User: The target is a helix-turn-helix domain-containing protein from Corynebacterium.

Target: MTAKKSLTTTIPIAAELLGISVSSAYAAVRDGKFPTKVIQIGGRYVIPTKPLLDLIGLDELPTDDEPKAVA

Starting antibody Fv, numbered sequentially along each chain: VH: QVQLVQSGAEVKKPGSSVKVSCKASGYTFRKFWIHWVRQAPGQGLEWMGVIRPSKGKTDYNQRFKGRVTITADESTSTAYMELSSLRSEDTAVYYCARSVSPPGWLNYWGQGTLVTVSS VL: DIVMTQTPLSLSVTPGQPASISCRSSRSLVNSKGNTNLHWYLQKPGQSPQLLIYKVSNRQIGVPDRFSGSGSGTDFTLKISRVEAEDVGVYYCSQTVETPITFGQGTKLEIK

Predicted starting complex, target first:
């Protein structure tokens, strides 16, 4: 399996990792209090993955490591 | 949002066992770790052990090894902690809590389950 | 096991005044990746513990900026710049550099 590490992630995923609600994560972004860099592209926010992983102490985003059954 | 909802209070006799449940919602249960931490009345926090639900991998505090069994059911997104051979000093509030990695900080906690052991 | 020692064990503070809580570990809390795995929790009366600060100085989102953490190696401090009524409860430091995860004895903060 060739897995490319995602360079960015989303606010909902970051909220899950940080242990906060999605609404709290969006509020932190709006108030300039989100703990890592946030980039706004159009109407959505993207979170650079590496600074977030460095903050939480992981090498990669957690994945579902049980493969789905082949259809 | 993220929730860890635990089963209700229990009153047990010495020598018996108790099984506390912790139902997770608002996140992908199998991706993260569930810890169990207890707190005797008026006392501090004591870590009991941890499970990664997707792998069934556990690690236990040696103080409880042999008496504690932690399990998880992915189909119901529920973790369980069973403590056997109960003694009066096992009277405590039992918490489940989630971490992203082991060992890792506990970024969300259940509401706690009071277990009272009395004759 | 890594022993975590908090001082003081009890603290009574006038509203608006600062508070400081010390936490010392029996061994370094720096892991193999260079991260320092020292965290702070607050347990308000009648509630579950809640995360305040992770990895020494990182404030959990939703935690007021009057809370700050500092320290290195084995010696750590939690500071509250201006104590408010909602800050009452028991503060615990904790290490996650190895299992078993261990906690300090707790510091009870009260308003006088």

All structures and effects on binding here are computed, not measured.

What does VH Y27->P / VL I61->K do?

Reply: VH Y27 rests against target E16, and VL I61 against target I20, A28, F34 and P35. The mutant is a predicted loss, so the starting design remains the baseline. No reliable pose emerges. Proline may distort the loop, or lysine may put a charge on a hydrophobic patch.

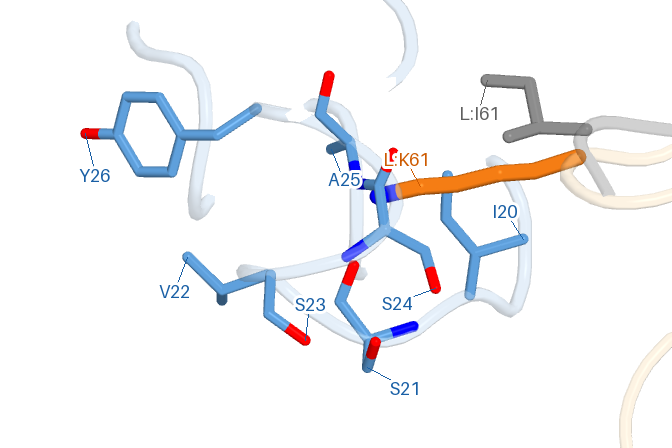
VL I61->K overlaid on the earlier pose near target I20 and S24, with the old side chain gray, the new one orange and target residues blue. Here and below, any dashes link polar atoms that lie close in one sampled model; the text goes by what most predictions agree on, which may be fewer bonds.

User: And VH N107->Q?

Reply: VH N107, in CDR-H3, hydrogen-bonds to the backbone of target L17. Glutamine is expected to enhance affinity and joins the baseline. It keeps that bond and adds contact with target G19. New bonds also run from VH Y108 to the target backbone at G19 and I20, and from VL Q60 to G19. The longer amide probably seats its neighbors better against this loop.

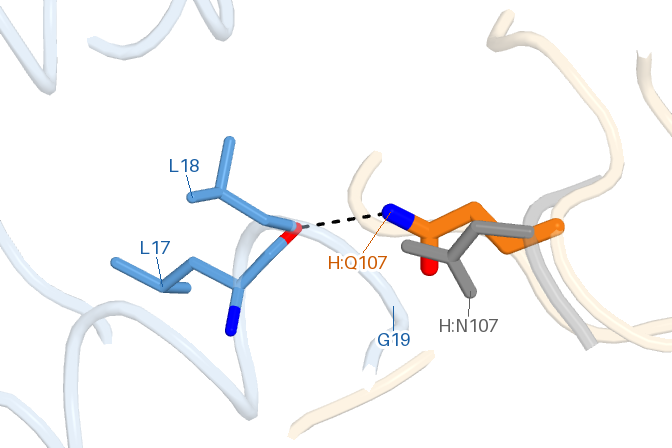
VH N107->Q beside target L17, L18 and G19.

User: What about VH K31->Y?

Reply: This CDR-H1 lysine forms a salt bridge with target E16 and lies against P62 and T63. Replacing it brings a large predicted loss, so it stays. The mutant cannot be placed with confidence, but removing the charge that pairs with E16 is a likely cause.

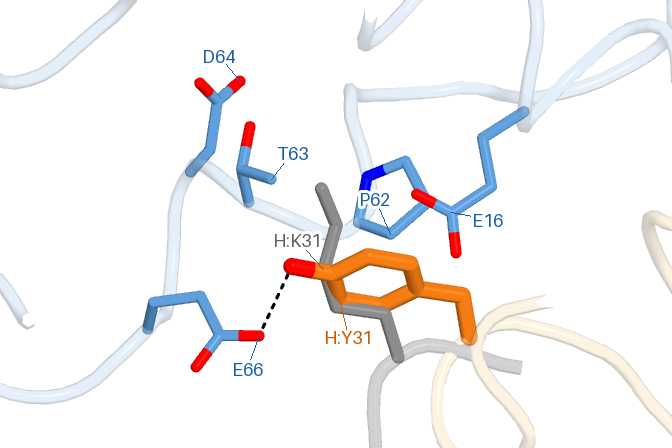
VH K31->Y near target E16, P62 and T63.

User: How does VH F32->R / VL Y54->I fare?

Reply: VH F32 contacts target E16 and L17, while the framework residue VL Y54 meets target L55. The pair is expected to reduce affinity sharply and is dropped. There is no dependable pose. Both rings cover target leucines, so lost hydrophobic packing at either site could be responsible.

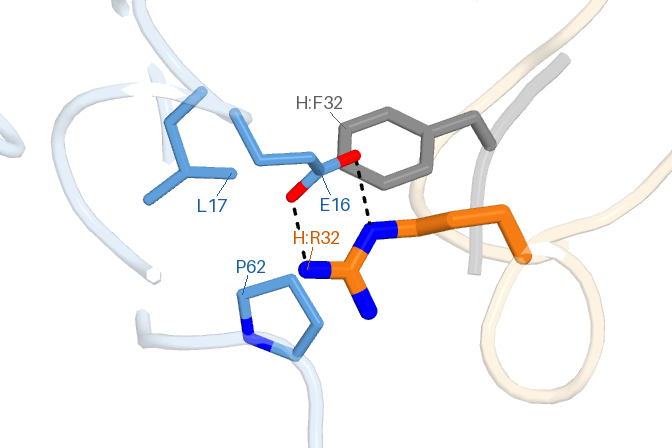
VH F32->R near target E16, L17 and P62.

User: What happens with VH T28->I / R30->D?

Reply: In CDR-H1, T28 hydrogen-bonds to target E16, and R30 to the backbone of target D64 and D65. A large predicted loss leaves the baseline unchanged. The new contacts are uncertain. Aspartate may be repelled by this acidic stretch, though its effect cannot be separated from the loss of threonine's hydroxyl.

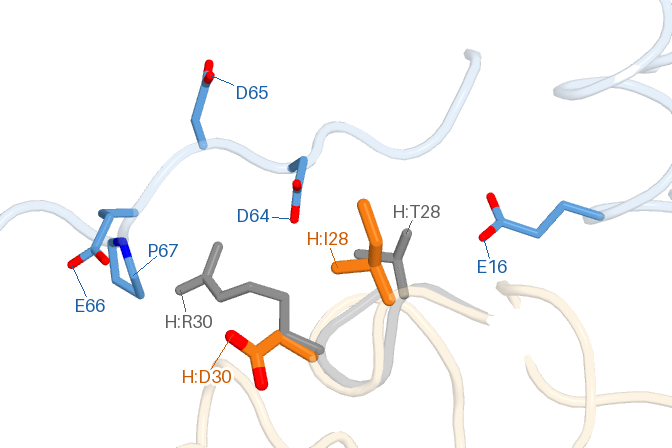
VH T28->I / R30->D overlaid on the earlier pose near target E16, D64, D65 and E66.

User: And VH S101->T / VL I61->E?

Reply: VH S101 grazes target L58, and VL I61, in CDR-L2, covers target I20, A28 and P35. Affinity is expected to fall steeply, and neither mutation is kept. No clear pose forms. Glutamate seems ill-suited to that nonpolar patch, but threonine could contribute too.

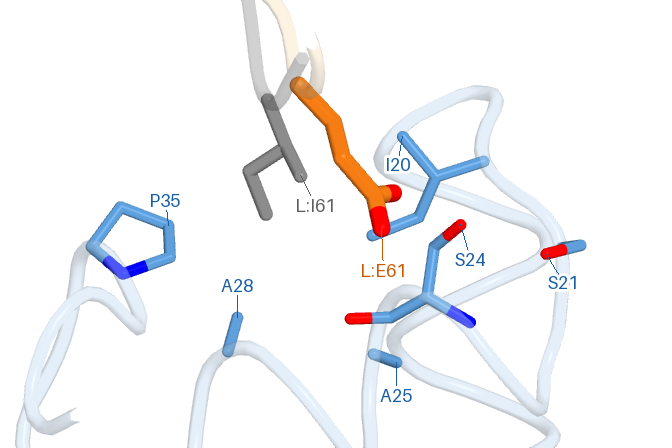
VL I61->E from the double mutant, overlaid on the earlier pose near target I20, A28 and P35.

User: What does VL I61->E do alone?

Reply: It replaces the same isoleucine over target I20, A28 and P35. The predicted loss is again large, and the baseline holds. Although the complex is unresolved, this mutation is enough by itself, probably because it trades hydrophobic packing for a charge that is costly to bury.

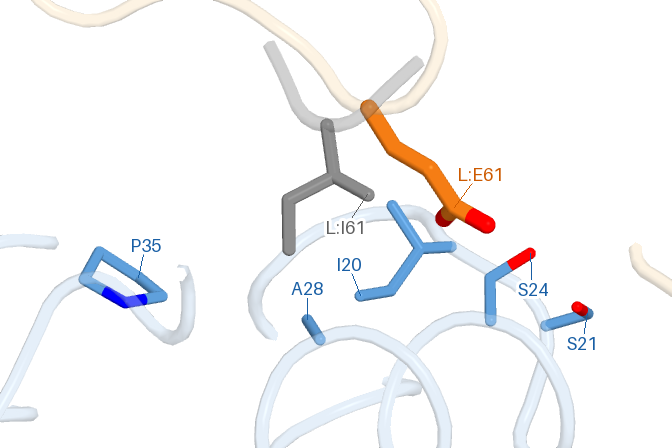
VL I61->E alone, overlaid on the earlier pose near target I20, A28 and P35.

User: How about VH W105->L / Q107->W?

Reply: VH W105 leans on target I56, while VH Q107 bonds to the target L17 backbone and touches G19. This mutant is expected to reduce affinity greatly and is set aside. With no trustworthy pose, the reasons are tentative: leucine may cover I56 poorly, and tryptophan may crowd the space the amide occupied.

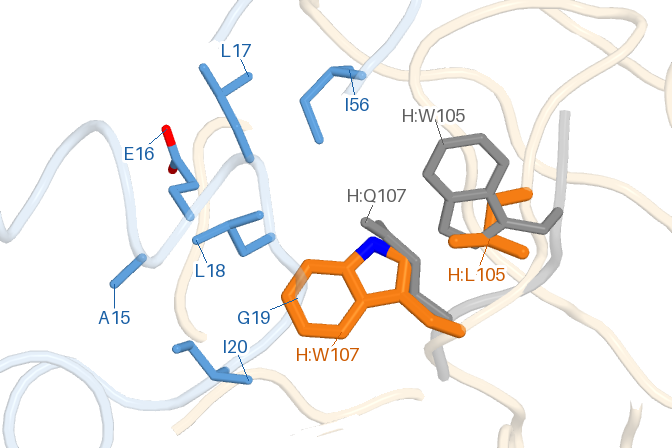
VH W105->L / Q107->W overlaid on the earlier pose near target L17, G19 and I56.

User: What comes of VH T28->L / F32->Y?

Reply: VH T28 hydrogen-bonds to target E16, and VH F32 sits against E16 and L17. Predicted affinity is about the same, so the baseline stands. Leucine only brushes target E16 and D64, while tyrosine preserves the ring's packing and adds a hydrogen bond to E16. That bond may offset the ones threonine made.

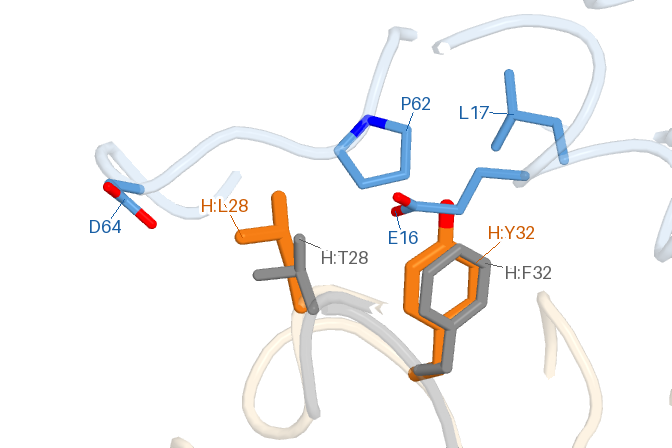
VH T28->L / F32->Y near target E16, L17, P62 and D64.

User: And VH V100->P / Y108->R?

Reply: Both are in CDR-H3. V100 contacts target L17, I56 and L58, and Y108 bonds to the backbone of target G19 and I20. The result is a large predicted gain, and this mutant becomes the baseline.

Proline retains only the I56 contact, arginine hardly reaches G19, and VL Q60 loses its bond to G19. However, VH S101 now hydrogen-bonds to the target I56 backbone and nestles against I56 and L58. Proline may reshape the loop to bring that serine in, but neither mutation can be credited alone.

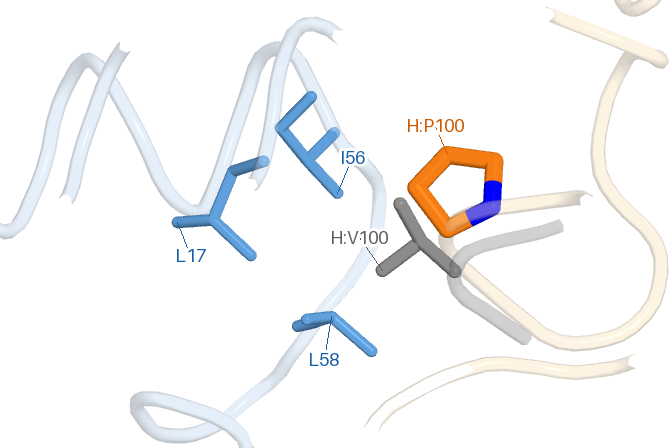
VH V100->P near target L17, I56 and L58.

User: What about VH K31->Y / S101->A?

Reply: VH K31 pairs with target E16 and touches P62 and T63. VH S101 bonds to the target I56 backbone and lies along I56 to L58. The mutant is dropped after a large predicted loss. Tyrosine still touches P62 and T63 but makes no salt bridge, and alanine loses the hydrogen bond and most of the packing. VH R30 and Q107 also lose bonds to the target backbone. Together with the single K31->Y mutant, this suggests packing cannot replace lysine's charge.

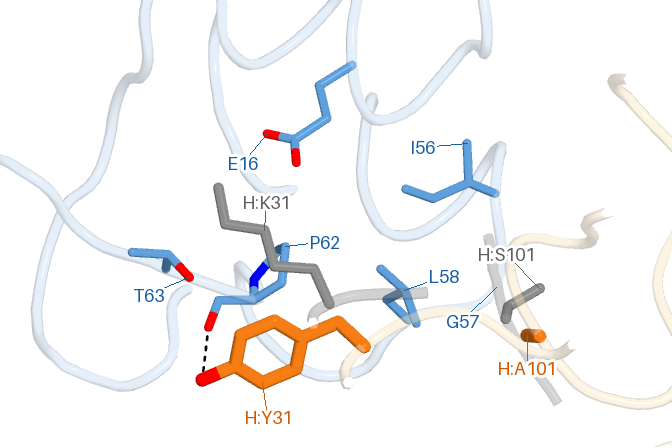
VH K31->Y / S101->A near target E16, I56, L58 and P62.

User: How does VH R108->F / VL I61->E turn out?

Reply: VH R108 skims target G19, and VL I61 rests on target I20 and A28. These mutations are expected to reduce affinity severely, and neither is retained. The pose shifts, leaving phenylalanine without a stable contact and glutamate just grazing G19. The salt bridge from VL K33 to target D59 disappears, as do contacts from VH Y27 and R30. Given its effect alone, glutamate is the likelier cause.

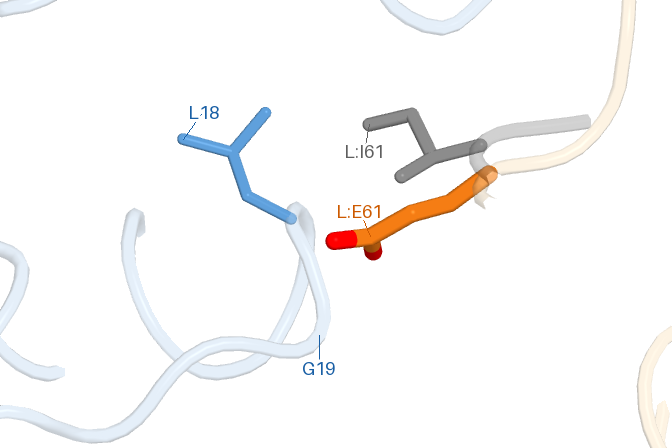
VL I61->E near target L18 and G19, with the old binder overlaid on the new pose.

User: And VH P100->I / VL I61->S?

Reply: VH P100 touches target I56, and VL I61 covers target I20 and A28. The predicted loss is large, so the baseline stays. No convincing pose is found. Serine may be too small and polar for the patch, or isoleucine may alter the shape of CDR-H3.

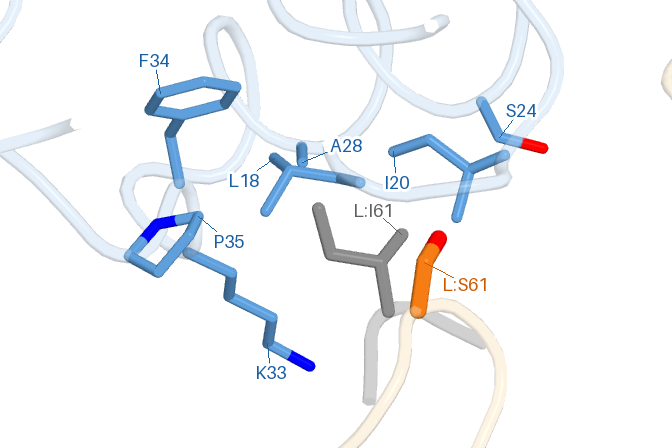
VL I61->S near target I20, A28 and P35.

User: What does VH R98->K / P100->A do?

Reply: VH R98 hydrogen-bonds to the backbone of target E16, and VH P100 meets target I56. The pair is expected to enhance affinity, and both enter the baseline. Lysine keeps the backbone bond, alanine contacts target L17 instead, and VH F32 reaches target P62. Meanwhile, VH S101 loses its packing against target I56, and VH Q107 a bond to target L18. The smaller residues may let the loops settle better, though their separate effects are unknown.

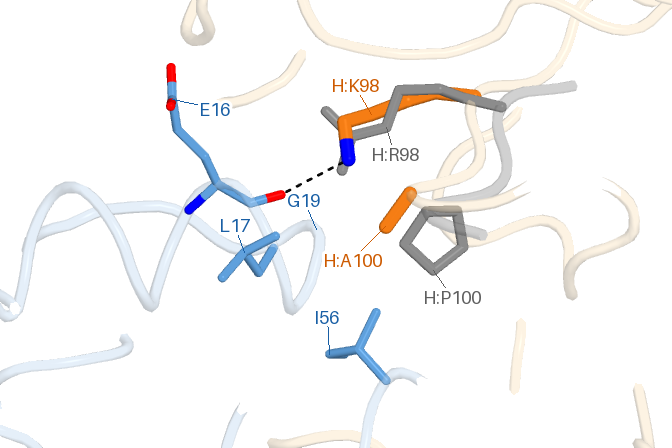
VH R98->K / P100->A near target E16, L17 and I56.

User: How about VH T28->N?

Reply: VH T28 bonds to target E16 through both backbone and side chain. Essentially no change in affinity is predicted, and threonine stays. Asparagine keeps the backbone bond and hydrogen-bonds to target D64, apparently an even exchange of polar partners.

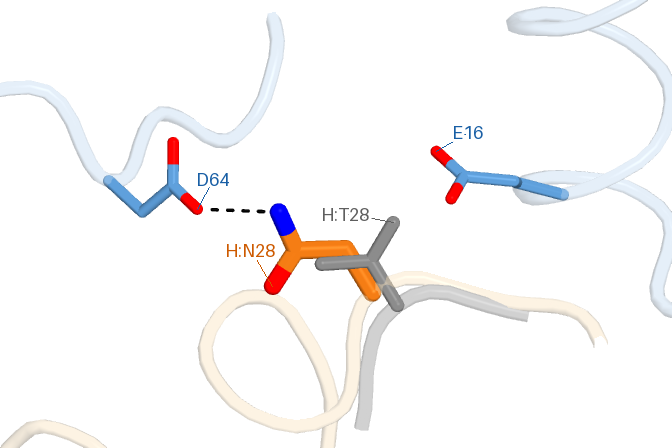
VH T28->N near target E16 and D64.

User: What happens with VH Q107->K / R108->N?

Reply: VH Q107 bonds to the target L17 backbone and lies against G19, which VH R108 only brushes. A large predicted loss rules the pair out. The binding geometry is uncertain. Since glutamine makes more of the contact, replacing its neutral amide with a charge is the more plausible cause.

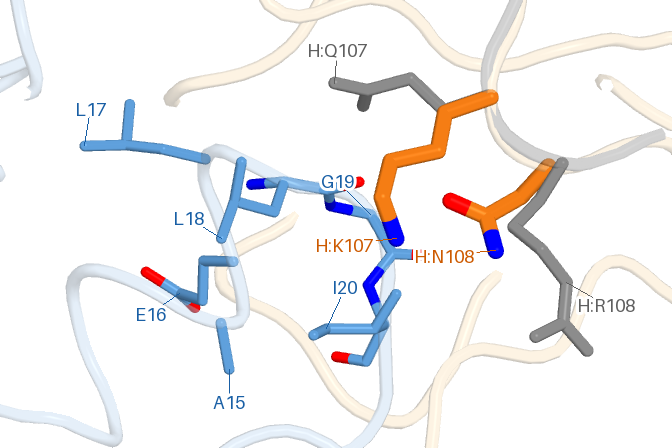
VH Q107->K / R108->N overlaid on the earlier pose near target L17, L18 and G19.

User: And VH S54->N / VL Y54->L?

Reply: VH S54, in CDR-H2, lightly touches target E66, and VL Y54 sits against target L55. The mutant is expected to reduce affinity substantially and is not kept. Asparagine grazes target D65, and leucine still meets L55. VH F32 loses target P62 and VH A100 loses target L17, but VH V2, VH Q107 and VL K55 gain packing. These mixed changes do not explain so large an effect.

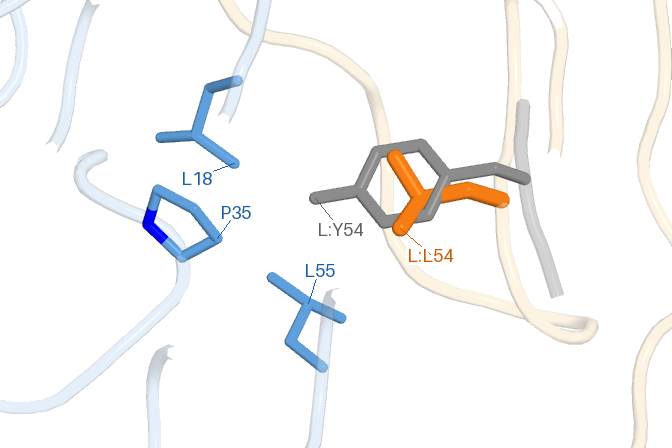
VL Y54->L near target L18, P35 and L55.

User: What about VH A100->L?

Reply: VH A100 rests on target L17. Leucine gives a predicted loss, so alanine stays. The larger side chain reaches both L17 and I56, yet VH K31 and F32 lose target P62, and VH S101 loses target L58. Its bulk probably pushes neighboring residues away from the target.

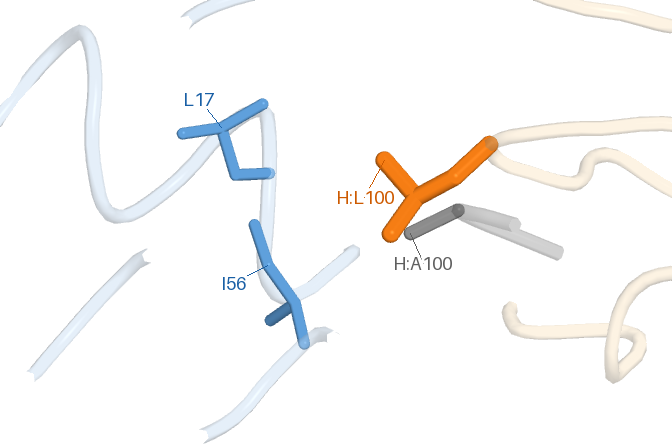
VH A100->L near target L17 and I56.

User: Which design is best overall, and what does this target want from a binder?

Reply: The best carries VH R98->K / V100->A / N107->Q / Y108->R with VL unchanged, a large predicted gain over the start.

Final design: VH: QVQLVQSGAEVKKPGSSVKVSCKASGYTFRKFWIHWVRQAPGQGLEWMGVIRPSKGKTDYNQRFKGRVTITADESTSTAYMELSSLRSEDTAVYYCAKSASPPGWLQRWGQGTLVTVSS VL: DIVMTQTPLSLSVTPGQPASISCRSSRSLVNSKGNTNLHWYLQKPGQSPQLLIYKVSNRQIGVPDRFSGSGSGTDFTLKISRVEAEDVGVYYCSQTVETPITFGQGTKLEIK

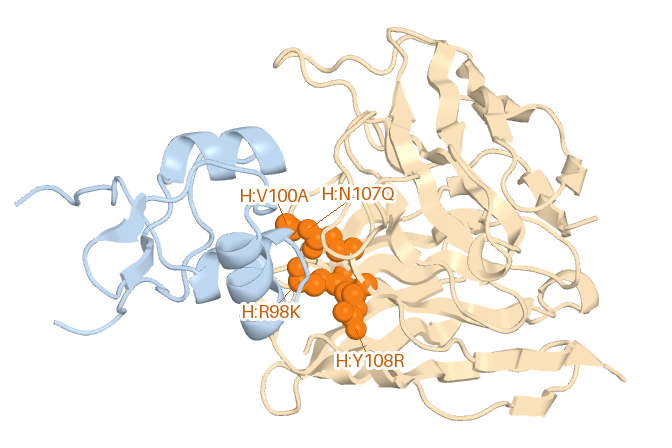
The final complex, with the target pale blue, the binder pale orange and side chains that differ from the start as orange spheres.

The predictions favor positive charge facing the target's acidic residues: VH K31 at E16, VH R30 near D64 and E66, and VL K33 at D59. They also favor nonpolar cover, with VL I61 on target I20, A28 and P35, and aromatic rings at VH F32, VH W105 and VL Y54 on target L17, I56 and L55, respectively. Single mutants support VH K31 and VL I61 directly, while the others rest on paired mutations or modelled contacts.

The target's backbone from E16 to L18 takes hydrogen bonds from VH K98, VH Q107 and VL Q60, and glutamine is favored over asparagine at VH 107. A compact residue appears to suit VH 100, whereas VH 28 tolerates some variation.

The predictions argue against a charge at VL 61, removing the charge at VH 31, and extra bulk at VH 100, where an added contact can come at the expense of its neighbors.